The target is a DUF1573 domain-containing protein from the Bacteroidota/Chlorobiota group, and the starting design is a 77-residue minibinder that rests two helices against it. Nothing here is measured in a laboratory: every structure is computed, and every effect is judged from the modelled interface.

Target sequence: MMLKQRYNYWFIVLFAITVCGTSLYAQPKIVVQDTINWGAVSPDTILDDLEPTVYYSIPIYNKGTEPLIISEVKPSCGCTAAPIDKNVVPPGDSTYMHIGLKLPNQNGELHKLISIFSNDKSDSVKVVNLFAVVERPLQLSSSFIPFNKGSVGDTIRGQIQLTVFGKSPITFKIQSPGSHTRLYSPSEFTIQPGGSGMIDVGYYADKPGAFSCQVVVNTDHKEYPHLDLWGYGFADPKK

Starting design: MKRLVEAVEYMLEQNGLDEERFEQVEQFMEEMLERKEKDAPKKGGGKARRKIKRLEKKLERLLERHKKRYEKANAEQ

In silico complex, binder last:
Amino acid sequence: MMLKQRYNYWFIVLFAITVCGTSLYAQPKIVVQDTINWGAVSPDTILDDLEPTVYYSIPIYNKGTEPLIISEVKPSCGCTAAPIDKNVVPPGDSTYMHIGLKLPNQNGELHKLISIFSNDKSDSVKVVNLFAVVERPLQLSSSFIPFNKGSVGDTIRGQIQLTVFGKSPITFKIQSPGSHTRLYSPSEFTIQPGGSGMIDVGYYADKPGAFSCQVVVNTDHKEYPHLDLWGYGFADPKK
Amino acid sequence: MKRLVEAVEYMLEQNGLDEERFEQVEQFMEEMLERKEKDAPKKGGGKARRKIKRLEKKLERLLERHKKRYEKANAEQ
């Protein structure tokens, strides 16, 4: 090993110790944002949306001198997806982790984790925290009005519960139902925050088999001015 | 999509294992899919048609699963 510069022994010893003590080790170094907070989120207003999801993509850096090998990205629940673009990240490079967090039906605080496993011995498991607060102004007890069992010639009943959250009451006005359908609950009502109400409808079944009916609800809520509710049921033959 | 799949499942589960009811629910499903196809825009409706095809595949898988349960229950009798 040829040394091109000669120092006195004290500085050579201190410089050699300092260089060895401050030299980069030949190792990878994972660097990633440790918290993602969506804040308050309101799920999509479309009733047909199966799984409202919030998305965010973050870079995972390798700030080390060796390739970073990501062996696993493990969400804390099936409600979270976190695919990455590549699992081998060269020194000085990055990959992207594309996070999708499914929002539950209930309102409130949501906290989930993503664990990133890698060959970085100093951070072999890196945790990314996911936070959100789910805020729905209105929640339905089901995605449709489920009708009870019944037979041809009966008026078959179905109910759906409405729960109001948020800071303001919501007034609901139910349009006149179609043929075969009768309303058994008030056609206009107001639900206070934290309160619940029921839409109760009957369907007159004049033939056997599966049936559907539409219940159109107007509201005074700016984001949900119209609710297009559908009920479904089955009428058994009378005989 | 979520509504129709859930409704079909509800009717199949509520009525138990009955071949006649299974067939009537299947016919209802087909009628609802035909209605969605009619309501799709004829011009520029490619996105709506792809959604309807995905819905159809989900419903077919649901029906096949319930048909297998019905056949298994009958074989155990």
């Amino acid at each position: 090993m040829m040394l091109k510069q000669r120092y006195n022994y004290w500085f050579i010893v201190l410089f050699a110790i300092t260089v060895c003590g401050t030299s980069l080790y030949a190792q990878p170094k994972i660097v990633v944002q440790d918290t993602i907070n969506w804040g308050a989120v309101s799920p999509d207003t479309i009733l047909d949306d199966l799984e409202p999801t919030v998305y965010y993509s973050i870079p995972i850096y390798n700030k080390g001198t060796e390739p970073l090998i990501i062996s696993e990205v493990k969400p804390s629940c099936g409600c979270t997806a976190a695919p990455i673009d590549k699992n081998v990240v060269p020194p000085g490079d990055s990959t992207y982790m594309h996070i999708g967090l499914k929002l539950p039906n209930q309102n409130g605080e949501l906290h989930k984790l993503i664990s990133i496993f890698s060959n970085d011995k100093s951070d072999s498991v890196k945790v990314v925290n996911l936070f959100a607060v789910v805020e729905r102004p209105l929640q339905l007890s089901s995605s449709f009005i489920p009708f009870n069992k019944g037979s041809v010639g009966d008026t078959i009943r179905g109910q759906i519960q409405l729960t109001v959250f948020g800071k303001s009451p919501i007034t609901f006005k139910i349009q006149s139902p179609g043929s075969h359908t009768r309303l058994y609950s008030p056609s206009e009502f107001t639900i206070q925050p934290g309160g619940s109400g029921m839409i109760d409808v009957g369907y007159y079944a004049d033939k056997p088999g599966a049936f559907s009916c539409q219940v159109v609800v107007n509201t005074d809520h700016k984001e949900y001015p119209h609710l297009d509710l559908w009920g479904y049921g089955f009428a058994d033959p009378k005989k | 999509m979520k509504r129709l799949v859930e409704a079909v499942e509800y009717m199949l589960e509520q009525n138990g294992l009955d071949e006649e009811r299974f067939e009537q629910v299947e016919q209802f499903m087909e009628e609802m899919l035909e209605r969605k196809e009619k309501d799709a825009p004829k011009k520029g409706g490619g996105k709506a048609r792809r959604k309807i095809k995905r819905l159809e595949k989900k419903l077919e898988r649901l029906l096949e699963r319930h048909k297998k349960r019905y056949e298994k229950a009958n074989a155990e009798q």

The binder lies across a patch of strands and loops rich in aromatic residues. From helix 1, Arg3, Glu6, Ala7 and Tyr10 gather around the target's Phe144, with Tyr10 also reaching target Pro146 and hydrogen bonding to the backbone of Phe147. Binder Met11 lies against target Ala210 and Gly233. Asn15 in the connecting loop and Arg21, Gln24 and Val25 in helix 2 surround the target's Phe234, while binder Phe28 extends to the target's Tyr232.

Trial 1 makes the edit p.Arg21Lys in helix 2, where the arginine leans on the target's Phe234 and forms a salt bridge with its Asp236. Under this variant, interaction with the target is predicted to be favoured, and it becomes the best design so far. Lysine keeps both interactions. Its slimmer tip may fit more easily, but the contacts themselves do not explain the gain.

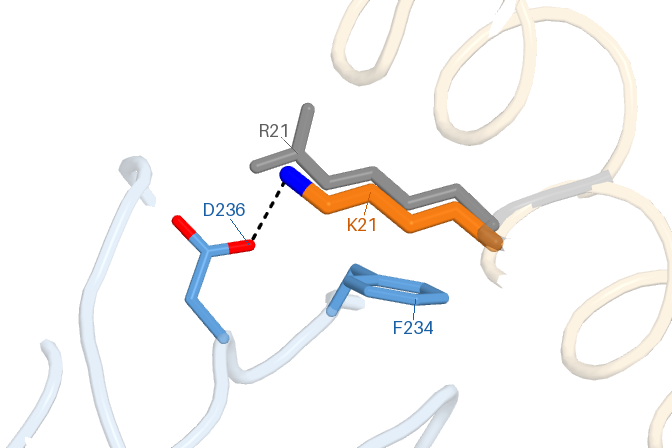
The edit p.Arg21Lys, with the old side chain in gray, the new one in orange and target residues Phe234 and Asp236 in blue. The close-ups each come from a single predicted structure, whose polar contacts are dashed; only those that persist from model to model count as bonds in the text.

Trial 2 tests p.Glu6Thr in helix 1. The glutamate hydrogen bonds to the target's Ser143 and rests against its Phe144. Introduced into the best design so far, the edit produces a loss in predicted binding and is set aside. Threonine still touches Phe144 but makes no hydrogen bond to Ser143. It also branches at the beta carbon, which tends to suit helices poorly, and this trial alone cannot separate the two possible costs.

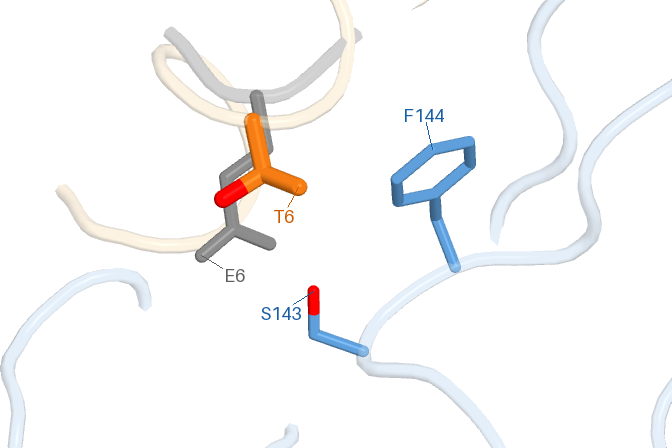
The edit p.Glu6Thr beside target Ser143 and Phe144.

Trial 3 applies p.Gln24Thr to a helix 2 residue that contacts the target's Gly209 and Phe234. The computed outcome is a loss of binding, so glutamine stays. Threonine touches the same residues, although binder Arg3, some way off, loses its contact with target Phe144. A short, branched side chain may cover this site less well or unsettle the helix.

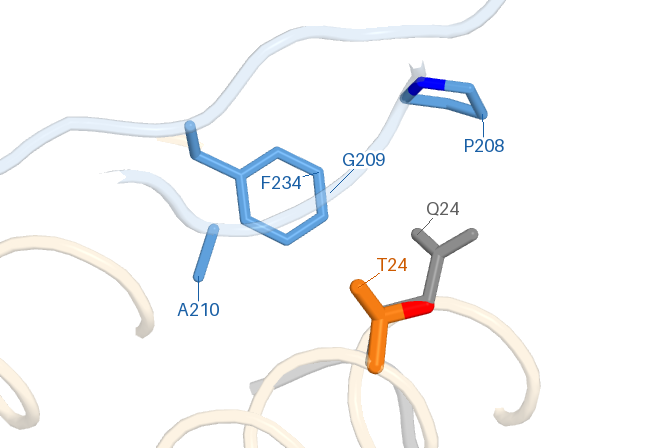
The edit p.Gln24Thr near target Pro208, Gly209, Ala210 and Phe234.

Trial 4 moves to the binder's loop with p.Gln14Asp. In the best design so far, Gln14 hydrogen bonds to the backbone of target Phe147, and its own backbone bonds to target Lys149. Predicted affinity goes down sharply, and the edit is dropped. The variant cannot be placed reliably on the target, so there are no new contacts to inspect. Aspartate is shorter and negatively charged, and may be an unwelcome neighbour for the target's backbone carbonyls.

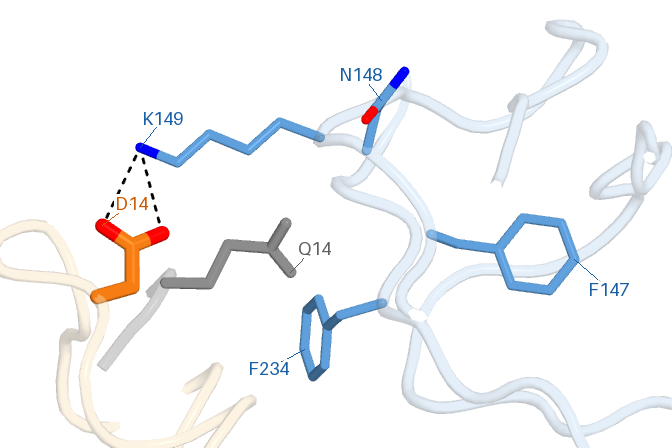
The edit p.Gln14Asp with target Phe147, Asn148, Lys149 and Phe234.

Trial 5 introduces p.Arg3Met near the start of helix 1. The arginine forms a salt bridge with target Asp48, touches Ser143 and Phe144, and hydrogen bonds to the backbone of Asp228. The modelled outcome for engagement of the target is essentially no change, and the edit is not kept. Methionine gives up the polar interactions and settles among the target's Phe144, Trp230 and Tyr232. Nonpolar contact with these rings apparently makes up for what is lost.

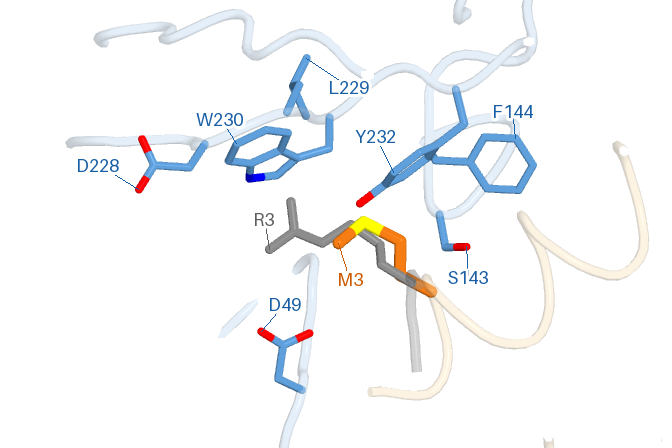
The edit p.Arg3Met among target Ser143, Phe144, Asp228, Trp230 and Tyr232.

Trial 6 makes p.Glu6Ala, shortening the side chain that meets the target's Ser143 and Phe144. Predicted binding is preserved, and the best design so far is unchanged. Alanine retains only the Phe144 contact. Since it lacks the hydrogen bond just as threonine does, that bond appears dispensable, and threonine's branched shape becomes the likelier cause of its loss.

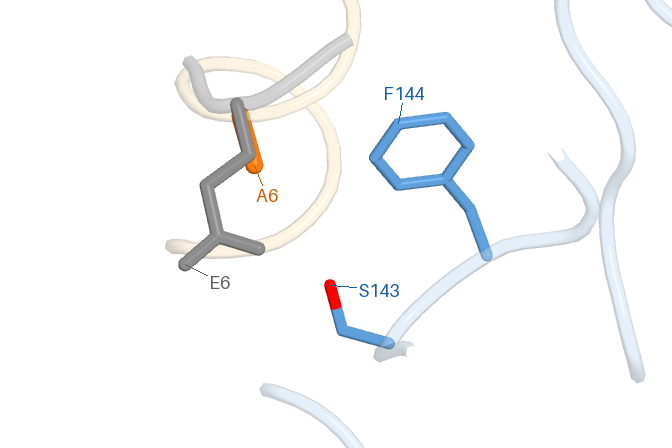
The edit p.Glu6Ala next to target Ser143 and Phe144.

Trial 7 reverses the charge at the same site with p.Glu6Lys, again replacing the partner of target Ser143 and Phe144. Under this variant, interaction with the target is expected to be largely unaffected, and glutamate remains. Lysine also touches only Phe144. Glutamate, alanine and lysine all sit comfortably in helices, which suggests that this preference matters more here than charge or length.

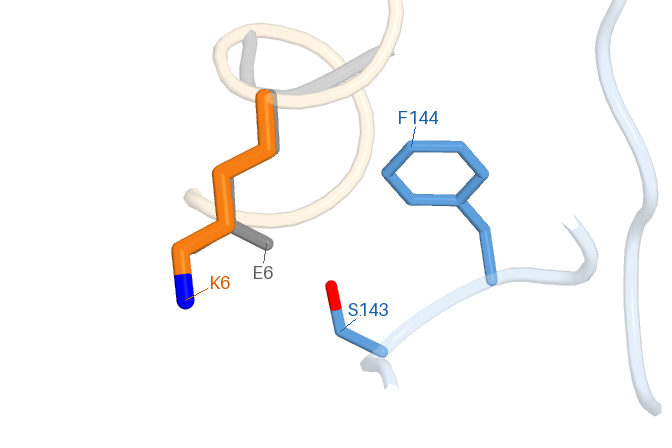
The edit p.Glu6Lys alongside target Ser143 and Phe144.

Trial 8 tests p.Phe28Ala in helix 2, where the ring spans the target's Ala210, Phe211, Ser212 and Tyr232. Introduced into the best design so far, it produces a large loss in computed binding and is discarded. No dependable binding arrangement emerges. A methyl group probably leaves too much of this surface uncovered, and may also weaken the packing between the binder's helices.

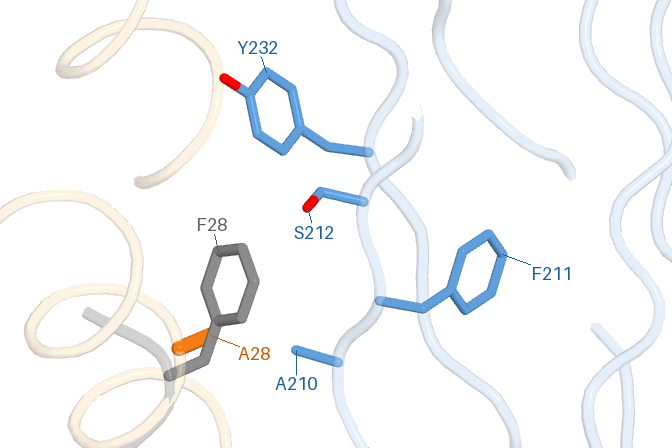
The edit p.Phe28Ala over target Ala210, Phe211, Ser212 and Tyr232.

Trial 9 makes p.Glu26Lys at a helix 2 position with no consistent target contact. The predicted outcome is no real change in binding, and the edit is left behind. Lysine finds no steady partner either, as expected of a position outside the interface. Binder Gln14 loses its hydrogen bond to target Phe147 without evident cost, so the absence of that bond alone is unlikely to explain trial 4.

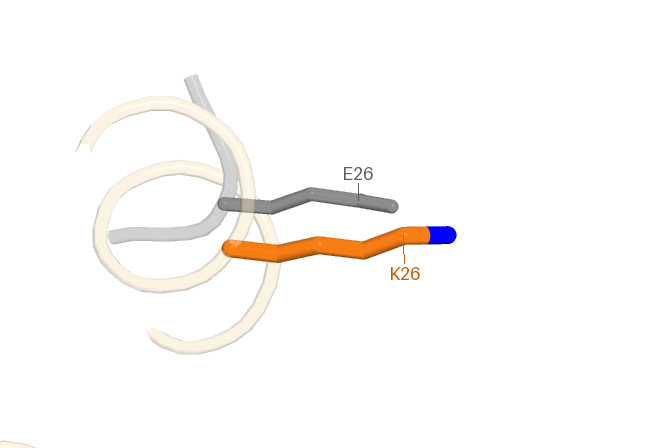
The edit p.Glu26Lys, with no target residue near enough to be drawn.

Trial 10 combines p.Ala7Lys and p.Lys21Arg. Binder Ala7 sits against the target's Phe144 and Tyr232, while Lys21 meets its Phe234 and Asp236. Predicted affinity goes down steeply, and neither edit is kept. The model finds no trustworthy placement for this variant. Arginine at position 21 is already accommodated in the starting design, so suspicion falls on the long, charged lysine wedged between aromatic rings, although that edit is not tested alone.

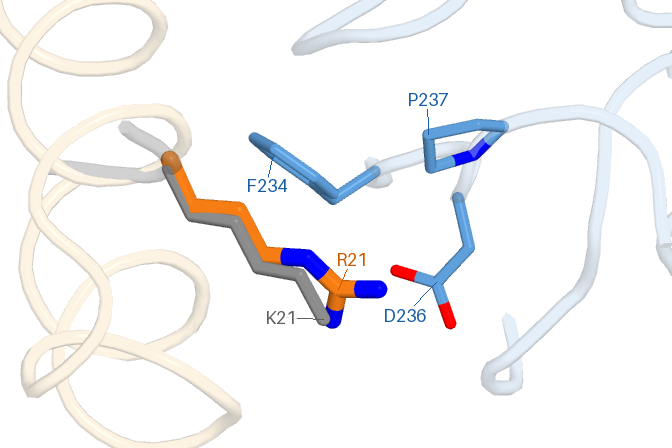
The edit p.Lys21Arg, with the variant superimposed on the earlier design's pose, near target Phe234, Asp236 and Pro237.

Trial 11 pairs p.Lys2Arg with p.Ala7Val in helix 1. Lys2 only grazes the target's Asp48 and Asn105, and Ala7 contacts its Phe144 and Tyr232. The computed outcome for engagement of the target is no appreciable change, so the pair is not adopted. Arg2 forms a salt bridge with target Glu51, Val7 keeps alanine's partners, and binder Met1 reaches target Asp49. Meanwhile, binder Glu6 loses touch with target Phe144, and binder Phe28 with target Phe211 and Ser212. Gains and losses may cancel, but the separate effects of the edits are unknown.

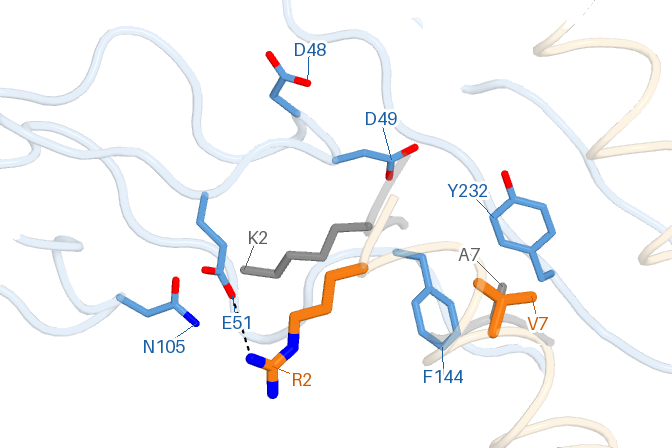
The edits p.Lys2Arg and p.Ala7Val with target Asp48, Glu51, Asn105, Phe144 and Tyr232.

Trial 12 places p.Asn15Tyr in the binder's loop, where asparagine rests against the target's Phe234. Predicted binding is severely impaired, and asparagine stays. The variant has no well-defined position on the target. The bulky ring may crowd this corner, or the loop may need a backbone conformation that asparagine adopts more readily.

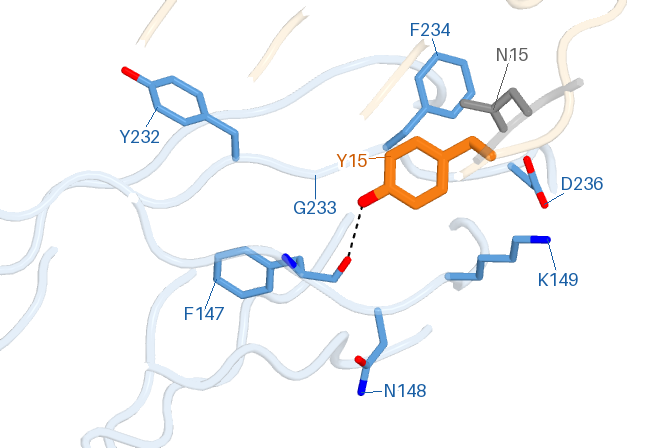
The edit p.Asn15Tyr near target Phe147, Lys149, Gly233 and Phe234.

Trial 13 makes p.Arg3His, replacing the side chain that reaches the target's Asp48, Ser143, Phe144 and Asp228. Under this variant, interaction with the target is predicted to be favoured, and it becomes the best design so far, carrying Lys21 with it. Histidine contacts target Ser143, Trp230 and Tyr232 and hydrogen bonds to Tyr232, which binder Leu4 now touches as well. Methionine reaches Trp230 and Tyr232 too without a gain, so the advantage may lie in a compact ring that can also hydrogen bond.

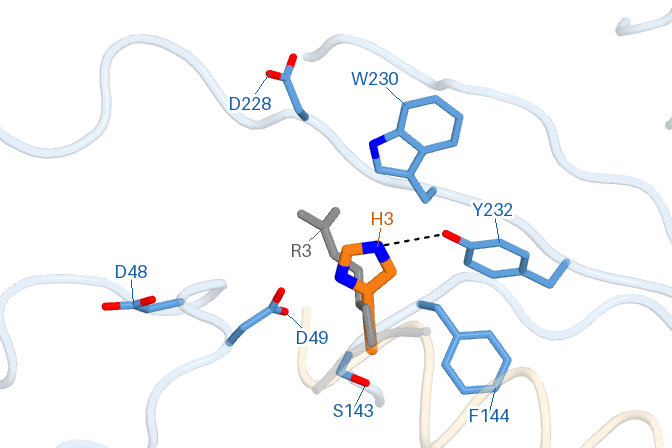
The edit p.Arg3His among target Asp48, Ser143, Phe144, Trp230 and Tyr232.

Trial 14 tests p.Met11Leu in helix 1, where methionine lies on the target's Ala210 and Gly233. Introduced into the best design so far, it produces a gain in modelled binding and is carried forward. Leucine touches only Gly233, and binder Gln14 loses its hydrogen bond to target Phe147, so the contacts offer no explanation. A less flexible hydrophobic side chain may simply sit better on the flat surface that glycine leaves.

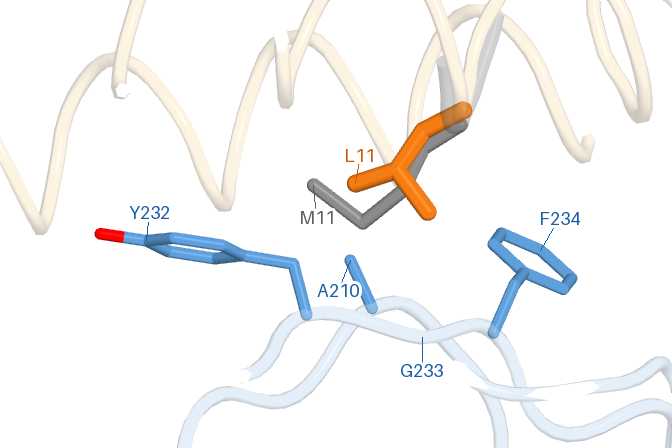
The edit p.Met11Leu near target Ala210, Tyr232, Gly233 and Phe234.

Trial 15 combines p.Gln24Trp and p.Phe28Leu, one turn apart in helix 2. Gln24 touches the target's Gly209 and Phe234, and Phe28 covers its Ala210, Phe211, Ser212 and Tyr232. The predicted outcome is a gain in binding, and both edits enter the best design so far. Trp24 spreads over target Pro208, Gly209, Ala210 and Phe234, while Leu28 keeps only Ala210. Binder Leu11, Gln14 and Leu17 now meet target Phe234, though binder Asn15 leaves it. Binder His3 and Leu4 also part from target Trp230 and Tyr232, respectively. The pair seems to shift hydrophobic bulk toward Phe234, but neither edit can be credited alone.

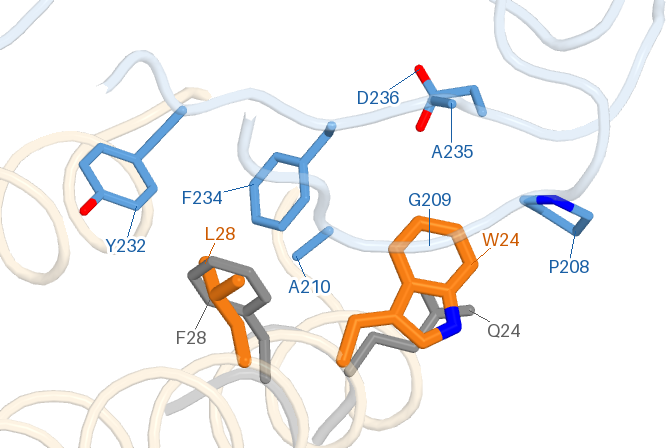
The edits p.Gln24Trp and p.Phe28Leu with target Pro208, Gly209, Ala210, Tyr232 and Phe234.

The best design overall carries p.Arg3His, p.Met11Leu, p.Arg21Lys, p.Gln24Trp and p.Phe28Leu. Its interface is modelled with confidence, and its predicted binding is far better than that of the starting design.

Final design: MKHLVEAVEYLLEQNGLDEEKFEWVEQLMEEMLERKEKDAPKKGGGKARRKIKRLEKKLERLLERHKKRYEKANAEQ

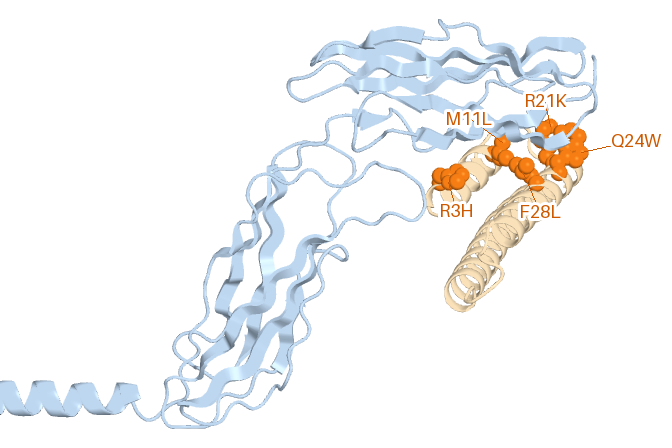
The final complex, with the target in pale blue, the binder in pale orange and the side chains that differ from the start as orange spheres.

The predictions favour a binder that covers this target's exposed aromatic residues. Target Phe234 is enclosed by binder Leu11, Gln14, Leu17, Lys21, Trp24 and Val25, with Lys21 also pairing with target Asp236. Target Phe144 is met by binder Glu6, Ala7 and Tyr10, and target Tyr232 by binder His3, Ala7 and Met32. At the edge, binder Arg35 lies against target Trp230, while binder His3 and Lys36 make polar contacts with target Asp48.

The preferred side chains on the binder are histidine at position 3, leucine at 11, lysine at 21, and tryptophan at 24 together with leucine at 28. Position 7 appears to suit a small nonpolar residue, position 6 accepts helix-friendly residues of either charge or none, and position 26 tolerates charge reversal. The predictions argue against threonine at 6 or 24, aspartate at 14, tyrosine at 15, trimming position 28 to alanine and, less certainly, lysine at 7.